An exposed leucine, flanked by an arginine and a glutamate, marked the helical face where this 86-residue minibinder was modelled. The target was a bacterial RelE/ParE family toxin from a type II toxin-antitoxin system. All structures and binding outcomes here were computed, and none was measured.

Target sequence: MSYFFADAARVEHLEHVAYYEEQRPGLGARYLAAFDVAMAKVCESPERYRVEHAPGIRRFRIPGFPYNILYRLAETEIEVLAVAPHRRRPGYWLGRI

Starting binder: QKIKDMSEEEQEKLLKLKLKKLKKFFKHLVEEGYAKSHIKEIISFFQGKLLREFKNPKLKKLINEVMNGLIEEVKASPGNTDSNNQ

Predicted starting complex, target first:
């Protein structure tokens, strides 16, 4: 199964890339790799992880980084609604649905 | 230090350092085998971010010249992970 970003989630994802690469050369690429590993697991079994918010929004943690992927099934694809820092208020992204 | 508080010469120095760092980052992404379409999208995102950070028209021109050039370099990259379907 493939995935795509909601606009606001794309911005978040790329801001995280920029943040980590500014901390240390190569760390942005490690974040990208960890995100890809997480999304591969989500795309392999999208309904394996329980619904966190209606309607059908699920959460998956990015291994090794303090972010959660918030996503939902959209027909035959996965929509990434947020790449949410652990420290942000739960549900801050609900205005995106 | 806020960019707007810097002299034009200081801002240009800072911008050139940021662009040099970004060139290395994008070269690294090419070497890691990321798809050209994804790398170009990331370049465009950072270009927009830089254009919001630097208000001076001379520096905006420099940003566009360098970042558009990087997009063309990615298009021409011999390490293309997209096969010959383009």
């Amino acid at each position: 199964m493939s995935y795509f970003f909601a606009d606001a989630a794309r911005v978040e994802h790329l801001e995280h890339v920029a943040y980590y690469e500014e901390q240390r050369p190569g760390l942005g690429a490690r974040y990208l790799a960890a995100f890809d590993v997480a999304m591969a697991k989500v795309c392999e079994s999208p309904e394996r992880y329980r619904v966190e918010h209606a309607p059908g929004i699920r959460r998956f943690r990015i291994p090794g980084f303090p972010y959660n992927i918030l996503y939902r099934l959209a027909e035959t694809e996965i929509e990434v609604l947020a790449v949410a820092p652990h420290r942000r208020r739960p549900g801050y992204w609900l205005g995106r649905i | 230090q806020k960019i707007k508080d810097m002299s034009e010469e200081e801002q240009e120095k800072l911008l050139k350092l940021k662009l040099k760092k970004l060139k290395k980052f994008f070269k690294h992404l090419v070497e890691e085998g990321y798809a050209k379409s994804h790398i170009k999208e990331i370049i465009s995102f950072f270009q927009g971010k830089l254009l919001r950070e630097f208000k001076n028209p001379k520096l905006k021109k420099l940003i566009n010249e360098v970042m558009n050039g990087l997009i063309e370099e990615v298009k021409a990259s011999p390490g293309n992970t997209d096969s010959n379907n383009q």

At the start, the binder's first helix put Phe25 and Leu29 against the target between Val17 and Leu32, and a loop added Tyr34. Its second helix set Glu41 against the target's Arg10, Phe45 against Leu14 and Glu15, and Phe46 against Ala18. Every substitution below was made in the binder, on the best design so far (the baseline).

## Round 1: K21D/Q86Y

Neither Lys21 in the binder's first helix nor its C-terminal Gln86 had a steady target contact. With K21D/Q86Y, the binder was predicted to hold the target more firmly, and both were kept. Asp21 rested on the target's Pro25, though near the like-charged Glu21, while Tyr86 found no steady partner. Binder Phe46 gained the target's Glu21, and Tyr34 lost Leu32. These mixed contacts did not explain the gain.

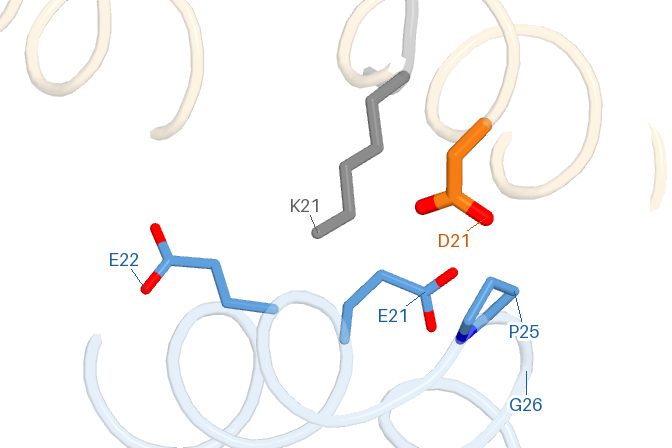
K21D near the target's Glu21, Glu22, Pro25 and Gly26, with the old side chain gray, the new one orange and target residues blue. These views use one predicted model apiece and draw its polar contacts as dashes; only those that persist from model to model count as bonds in the text.

## Round 2: D21H/L29W

Binder Asp21 lay on the target's Pro25, and binder Leu29 on its Leu32. As a result of D21H/L29W, much of the predicted affinity was lost. No reliable binding arrangement emerged. Tryptophan may have been too bulky between the helices, but the histidine could also have contributed.

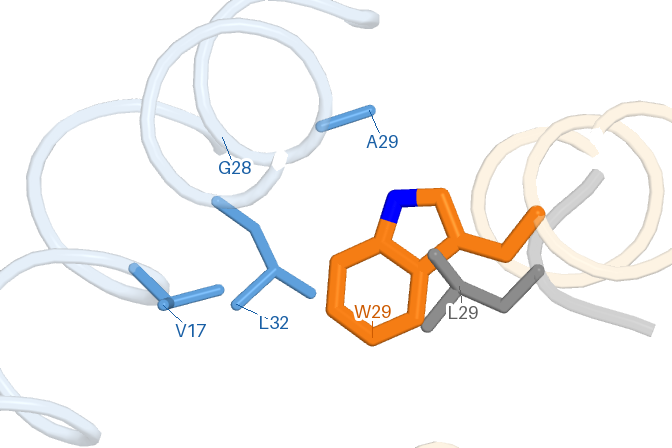
L29W beside the target's Val17, Gly28, Ala29 and Leu32.

## Round 3: I42L/F46H

In the binder's second helix, Ile42 only grazed the target's Leu14, Val17 and Leu32, while Phe46 covered Val17, Ala18 and Glu21. Assessed computationally, I42L/F46H fell far below the baseline. The model could not place the binder with confidence. A smaller, more polar ring probably suited this greasy patch poorly, though the reshaped side chain at 42 may have mattered too.

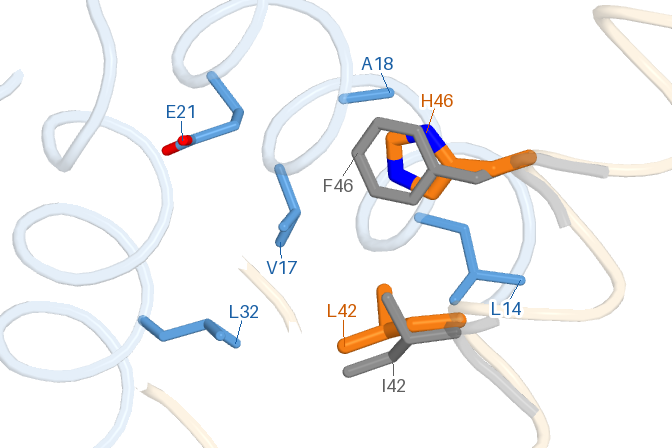
I42L/F46H with the target's Leu14, Val17, Ala18, Glu21 and Leu32.

## Round 4: H38Q

His38, early in the binder's second helix, had no lasting contact with the target. In this model, H38Q appeared to leave the binder better at binding, and it joined the baseline. Gln38 had no lasting contact either, so the interface offered no explanation. Glutamine generally suits helices better than histidine, which might have helped.

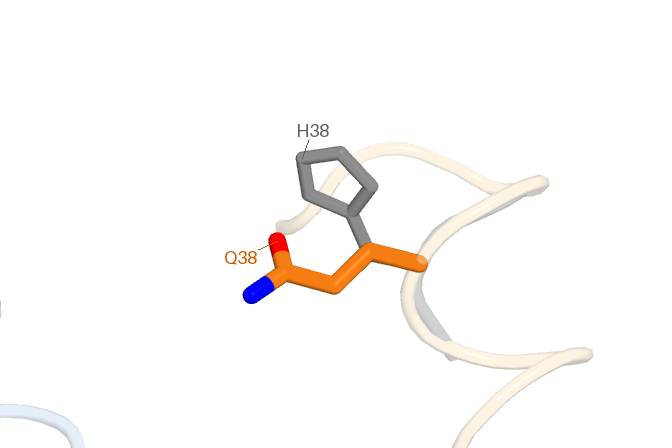
H38Q, with no target residue close enough to be drawn.

## Round 5: D21N/F25Q

Binder Asp21 touched the target's Glu21 and Pro25, and Phe25 spread over Val17, Glu21, Gly28 and Ala29. In terms of predicted binding, D21N/F25Q made the binder far inferior to the baseline. Asn21 stayed on Pro25 without the charge repulsion, but Gln25 reached only the target's Glu21 and Gly26. Binder Glu41 also stopped packing against the target's Arg10. Losing the ring's nonpolar coverage probably outweighed any electrostatic relief.

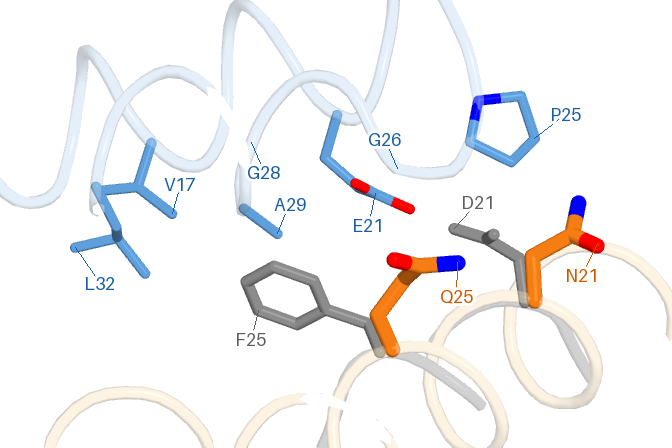
D21N/F25Q among the target's Val17, Glu21, Pro25, Gly26, Gly28 and Ala29.

## Round 6: F46R/E53Q

Binder Phe46 sat on the target's Val17 and Ala18, and Glu53 lay near its like-charged Glu22. With F46R/E53Q, the modelled binder held the target much less firmly. Arg46 kept Ala18 and formed a salt bridge with Glu22, which Gln53 merely brushed, but it left Val17. Binder Lys49 paired with the target's Glu15, while Tyr34 lost a hydrogen bond to Asp36. Better charge matching apparently could not replace hydrophobic packing.

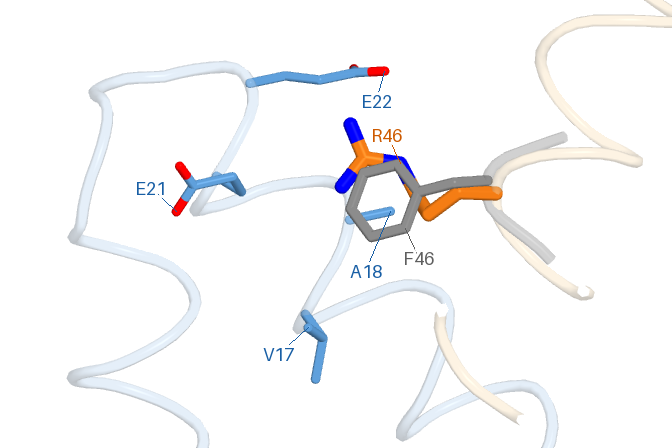
F46R with the target's Val17, Ala18, Glu21 and Glu22.

## Round 7: F25L

The binder's Phe25 spanned the target's Val17, Glu21, Gly28 and Ala29. As a result of F25L, predicted affinity dropped. Leucine kept Glu21 and Ala29 but no longer reached Val17 or Gly28. Hydrophobicity alone seemed insufficient: glycine leaves the helix backbone exposed, and a flat ring can cover that surface better than a branched side chain.

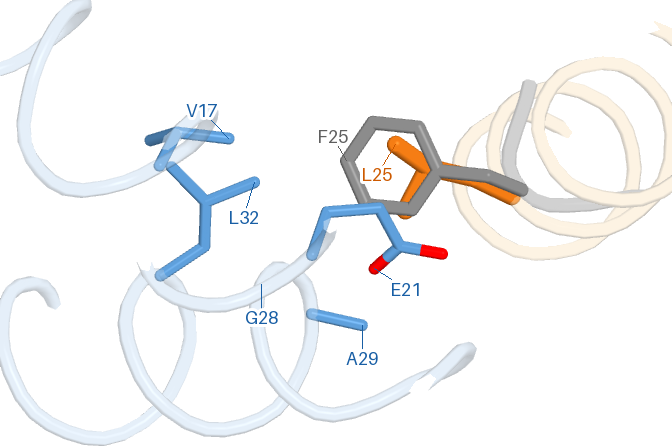
F25L against the target's Val17, Glu21, Gly28, Ala29 and Leu32.

## Round 8: E41M/K49Y

Binder Glu41 leaned on the target's Arg10 and Leu14 and paired with the arginine's charge. Lys49 touched the target's Ala18 and formed a salt bridge with Glu22. On assessment, E41M/K49Y badly underperformed the baseline in predicted binding. No dependable complex was obtained. Removing charge pairs at both ends of the helix's contact strip was a plausible cause, though their shares could not be separated.

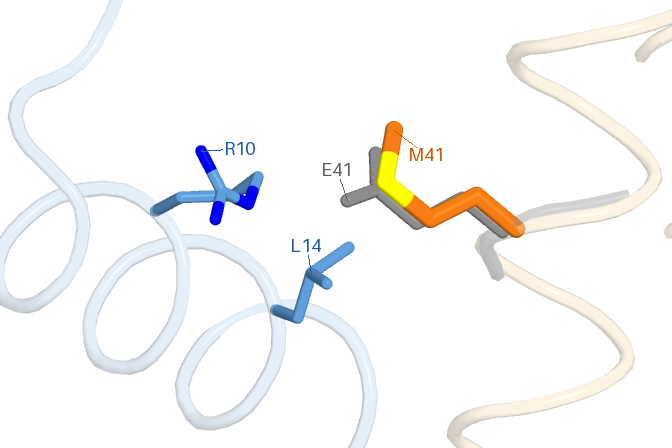
E41M next to the target's Arg10 and Leu14.

## Round 9: F45Q/F46V

Binder Phe45 covered the target's Leu14 and Glu15, and Phe46 covered Val17 and Ala18. In this model, F45Q/F46V left the binder far worse at binding. Its position on the target became uncertain. Trading neighbouring rings for a polar side chain and a short one probably stripped the second helix of much of its nonpolar contact surface.

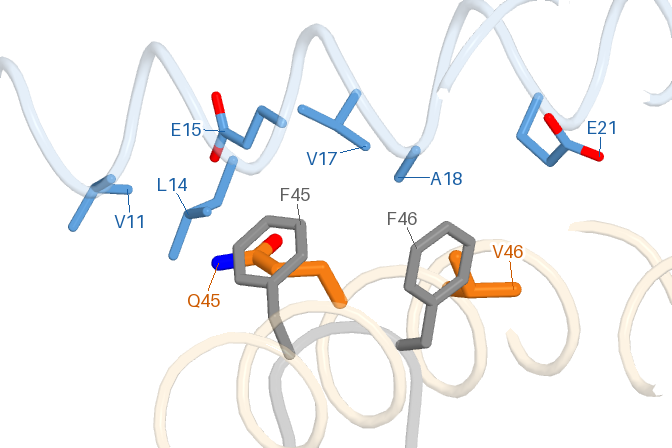
F45Q/F46V facing the target's Leu14, Glu15, Val17 and Ala18.

## Round 10: F45Q

This round changed only binder Phe45, the ring on the target's Leu14 and Glu15. For binding, F45Q was predicted to make the design far inferior to the baseline. Again there was no trustworthy placement, so this substitution was damaging even with Phe46 intact. An amide was presumably a poor cover for the exposed leucine.

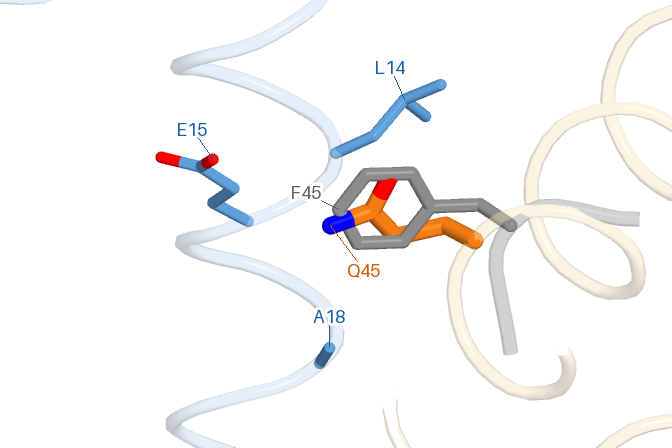
F45Q near the target's Leu14, Glu15 and Ala18.

## Round 11: Y34W/F46Y

The binder's loop residue Tyr34 hydrogen-bonded to the target's Asp36, while Phe46 rested on Val17 and Ala18. With Y34W/F46Y, the predicted hold on the target was much weaker. Trp34 lay against Leu32, Ala33 and Asp36 without the hydrogen bond. Tyr46 hydrogen-bonded to the backbone of Ala18 but lost Val17, and binder Asp21 left the target's Pro25. The extra bulk at either position may have disturbed the fit.

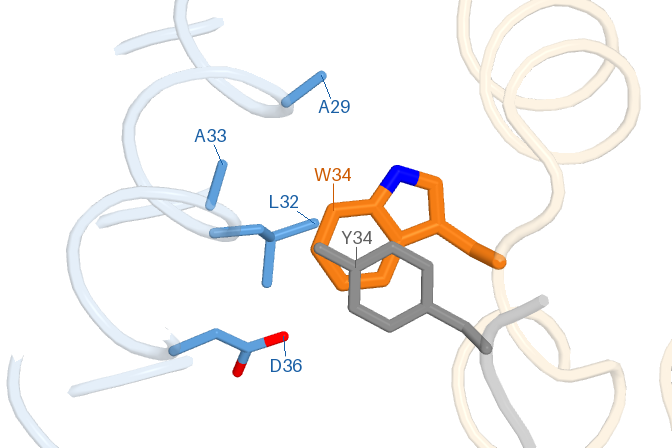
Y34W with the target's Ala29, Leu32, Ala33 and Asp36.

## Round 12: I42V/F45S

Binder Ile42 lightly touched the target's Leu14, Val17 and Leu32, next to Phe45 on Leu14 and Glu15. Following I42V/F45S, computed affinity fell sharply. The model settled on no convincing arrangement. Both side chains shrank, and a small polar serine at 45 could have been enough, given the result for F45Q.

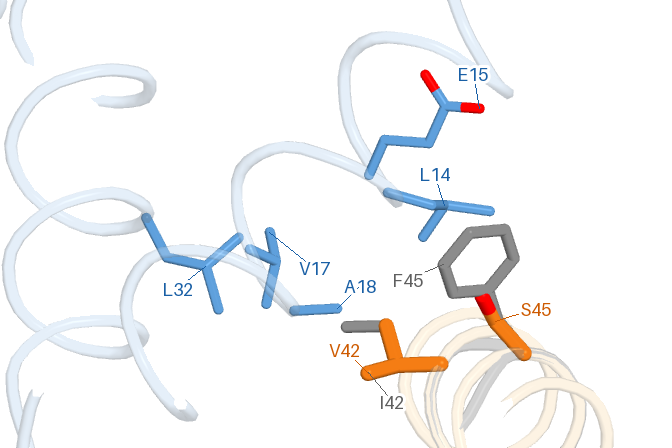
I42V/F45S laid onto the earlier design's pose, with the target's Leu14, Glu15, Val17, Ala18 and Leu32.

## Round 13: Y34E

Binder Tyr34 offered its hydroxyl to the target's Asp36. When assessed, Y34E underperformed the baseline in predicted binding. Glu34 touched Leu32 but put a negative charge near Asp36, and the binder shifted. Its Gln38 gained a hydrogen bond to the target's His13 and Ile42 settled on Val17, which Phe46 lost. Replacing a hydrogen bond with repulsion was the likely cost.

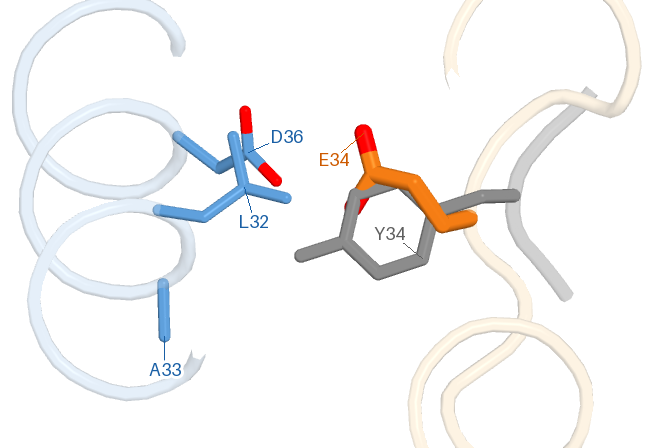
Y34E beside the target's Leu32, Ala33 and Asp36.

## Round 14: H28L/Y34F

His28 in the binder's first helix just reached the target's Ala29, and Tyr34 was bonded to Asp36. In this model, H28L/Y34F appeared to make the binder better at binding, and both were carried forward. Leu28 only skimmed Gly26 and Ala29, while Phe34 nestled against Ala29, Leu32 and Ala33.

The binder shifted: its Gln38 now hydrogen-bonded to the target's Asp36, its Glu32 formed a salt bridge with Arg30, its Leu29 moved from Leu32 to Ala29, and its Asp21 left Glu21 and Pro25. Dropping the hydroxyl may have freed the ring to occupy the nonpolar patch, but neither substitution was tested alone.

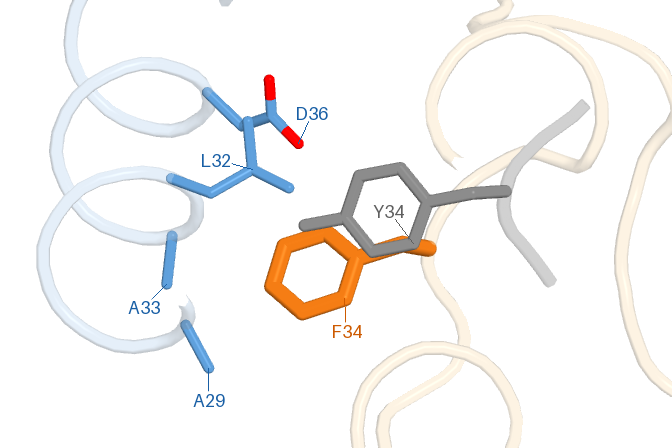
Y34F with the target's Ala29, Leu32, Ala33 and Asp36.

## Round 15: F34T/Y86Q

Binder Phe34 covered the target's Ala29, Leu32 and Ala33. In this baseline, Tyr86 lay against the target's Tyr3, Met39, Ala40 and Cys43, with a backbone hydrogen bond to Met1. In predicted binding, F34T/Y86Q was far inferior to the baseline. Thr34 scarcely reached Leu32, Gln86 had no steady contact, and the polar links to the target's Arg30 and Asp36 disappeared. Uncovering either hydrophobic patch could have caused the drop.

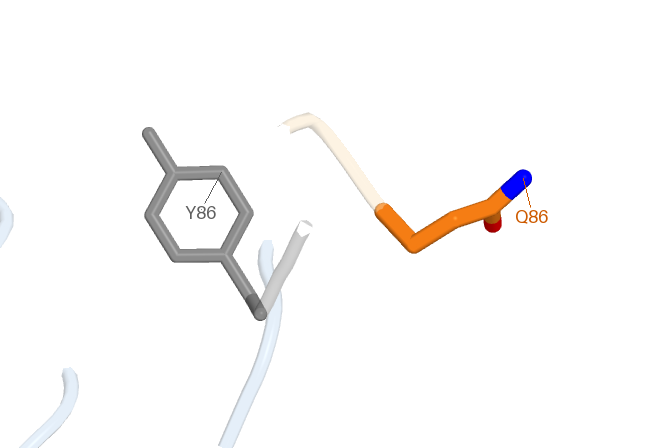
Y86Q with the old binder laid onto the new pose and no target residue close enough to be drawn.

## Round 16: F25W

Binder Phe25 still lay across the target's Val17, Glu21, Gly28 and Ala29. With F25W, the binder was expected to hold the target far less firmly. Tryptophan added a hydrogen bond to Glu21 but lost Ala29. Farther away, binder Glu32 parted from the target's Arg30, and Tyr86 from Ala40 and Cys43. The larger ring may have nudged the binder out of register. Since leucine also fell short, this spot seemed selective for shape.

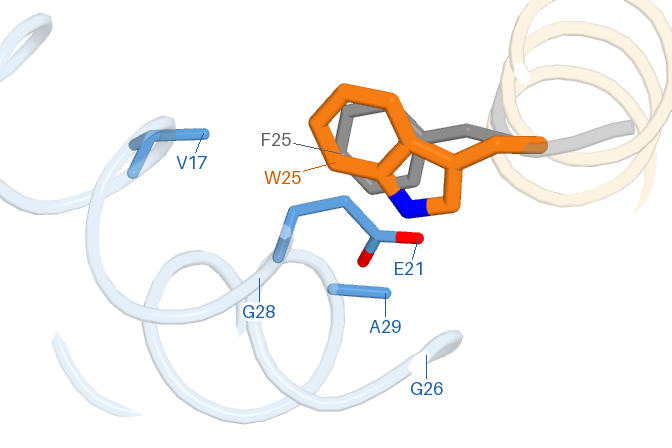
F25W against the target's Val17, Glu21, Gly26, Gly28 and Ala29.

## Round 17: F45L

The binder's Phe45 rested on the target's Leu14 and Glu15. As a result of F45L, affinity was predicted to decline. Leucine kept both partners, and binder Ile42 and Lys49 gained Leu14 and Glu15, respectively. However, the links to the target's Arg30 and Asp36 were lost, as was Phe34's contact with Ala29. Leucine probably preserved the nonpolar cover that glutamine could not, while seating the binder less well than the ring.

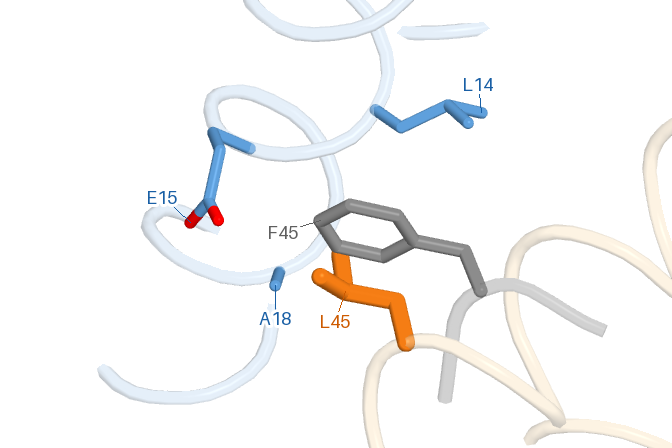
F45L near the target's Leu14, Glu15 and Ala18.

## Round 18: F45R/K49L

Binder Phe45 covered the target's Leu14 and Glu15, and Lys49 touched Ala18. Assessed in the model, F45R/K49L fell far short of the baseline. The binder adopted a different pose, with Arg45 salt-bridged to the target's Glu15 and Leu49 against Glu22. Arginine left Leu14, suggesting again that a charge pair was a poor trade for hydrophobic cover, although K49L may have contributed.

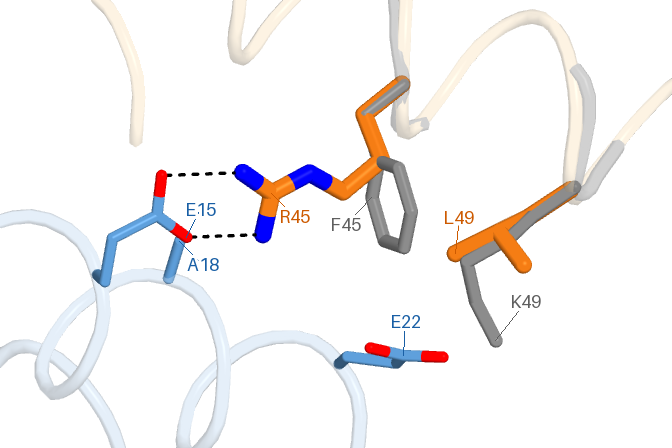
F45R/K49L with the old binder laid onto the new pose, showing the target's Glu15, Ala18 and Glu22.

## What the target wanted

The best design came from round 14 and carried K21D/H28L/Y34F/H38Q/Q86Y. Its predicted binding was far better than the start's, with a confidently modelled interface.

Final binder: QKIKDMSEEEQEKLLKLKLKDLKKFFKLLVEEGFAKSQIKEIISFFQGKLLREFKNPKLKKLINEVMNGLIEEVKASPGNTDSNNY

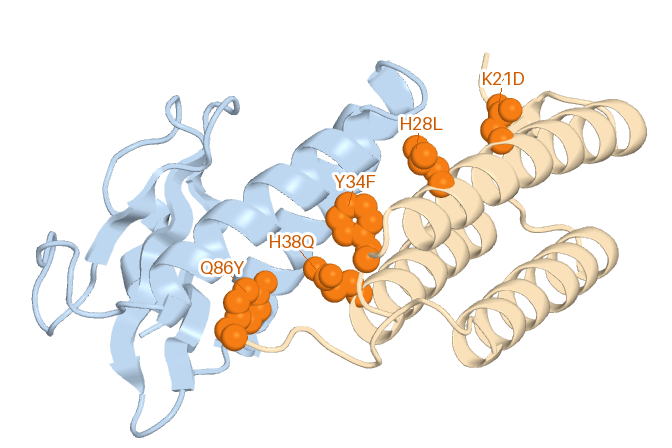
The final complex, with the target pale blue, the binder pale orange and side chains that differ from the start as orange spheres.

The predictions favored phenylalanines on the target's shallow nonpolar patches. The clearest cases were binder position 25, over Val17, Gly28 and Ala29, and position 45, over Leu14 and the side chain of Glu15. They also favored Phe46 on the target's Ala18, Phe34 on Ala29, Leu32 and Ala33, and Tyr86 near Tyr3 and Met39, although that evidence came largely from paired substitutions. Binder Leu29 and Ile42 added aliphatic packing on the target's Ala29 and Val17.

Around this core, the favored design had complementary polar groups: binder Glu41 for the target's Arg10, Glu32 for Arg30 and Gln38 for Asp36. The predictions argued against an acid at binder position 34, a smaller or larger side chain at 25, and polar or charged replacements at 45 and 46, even when those brought a new salt bridge or hydrogen bond.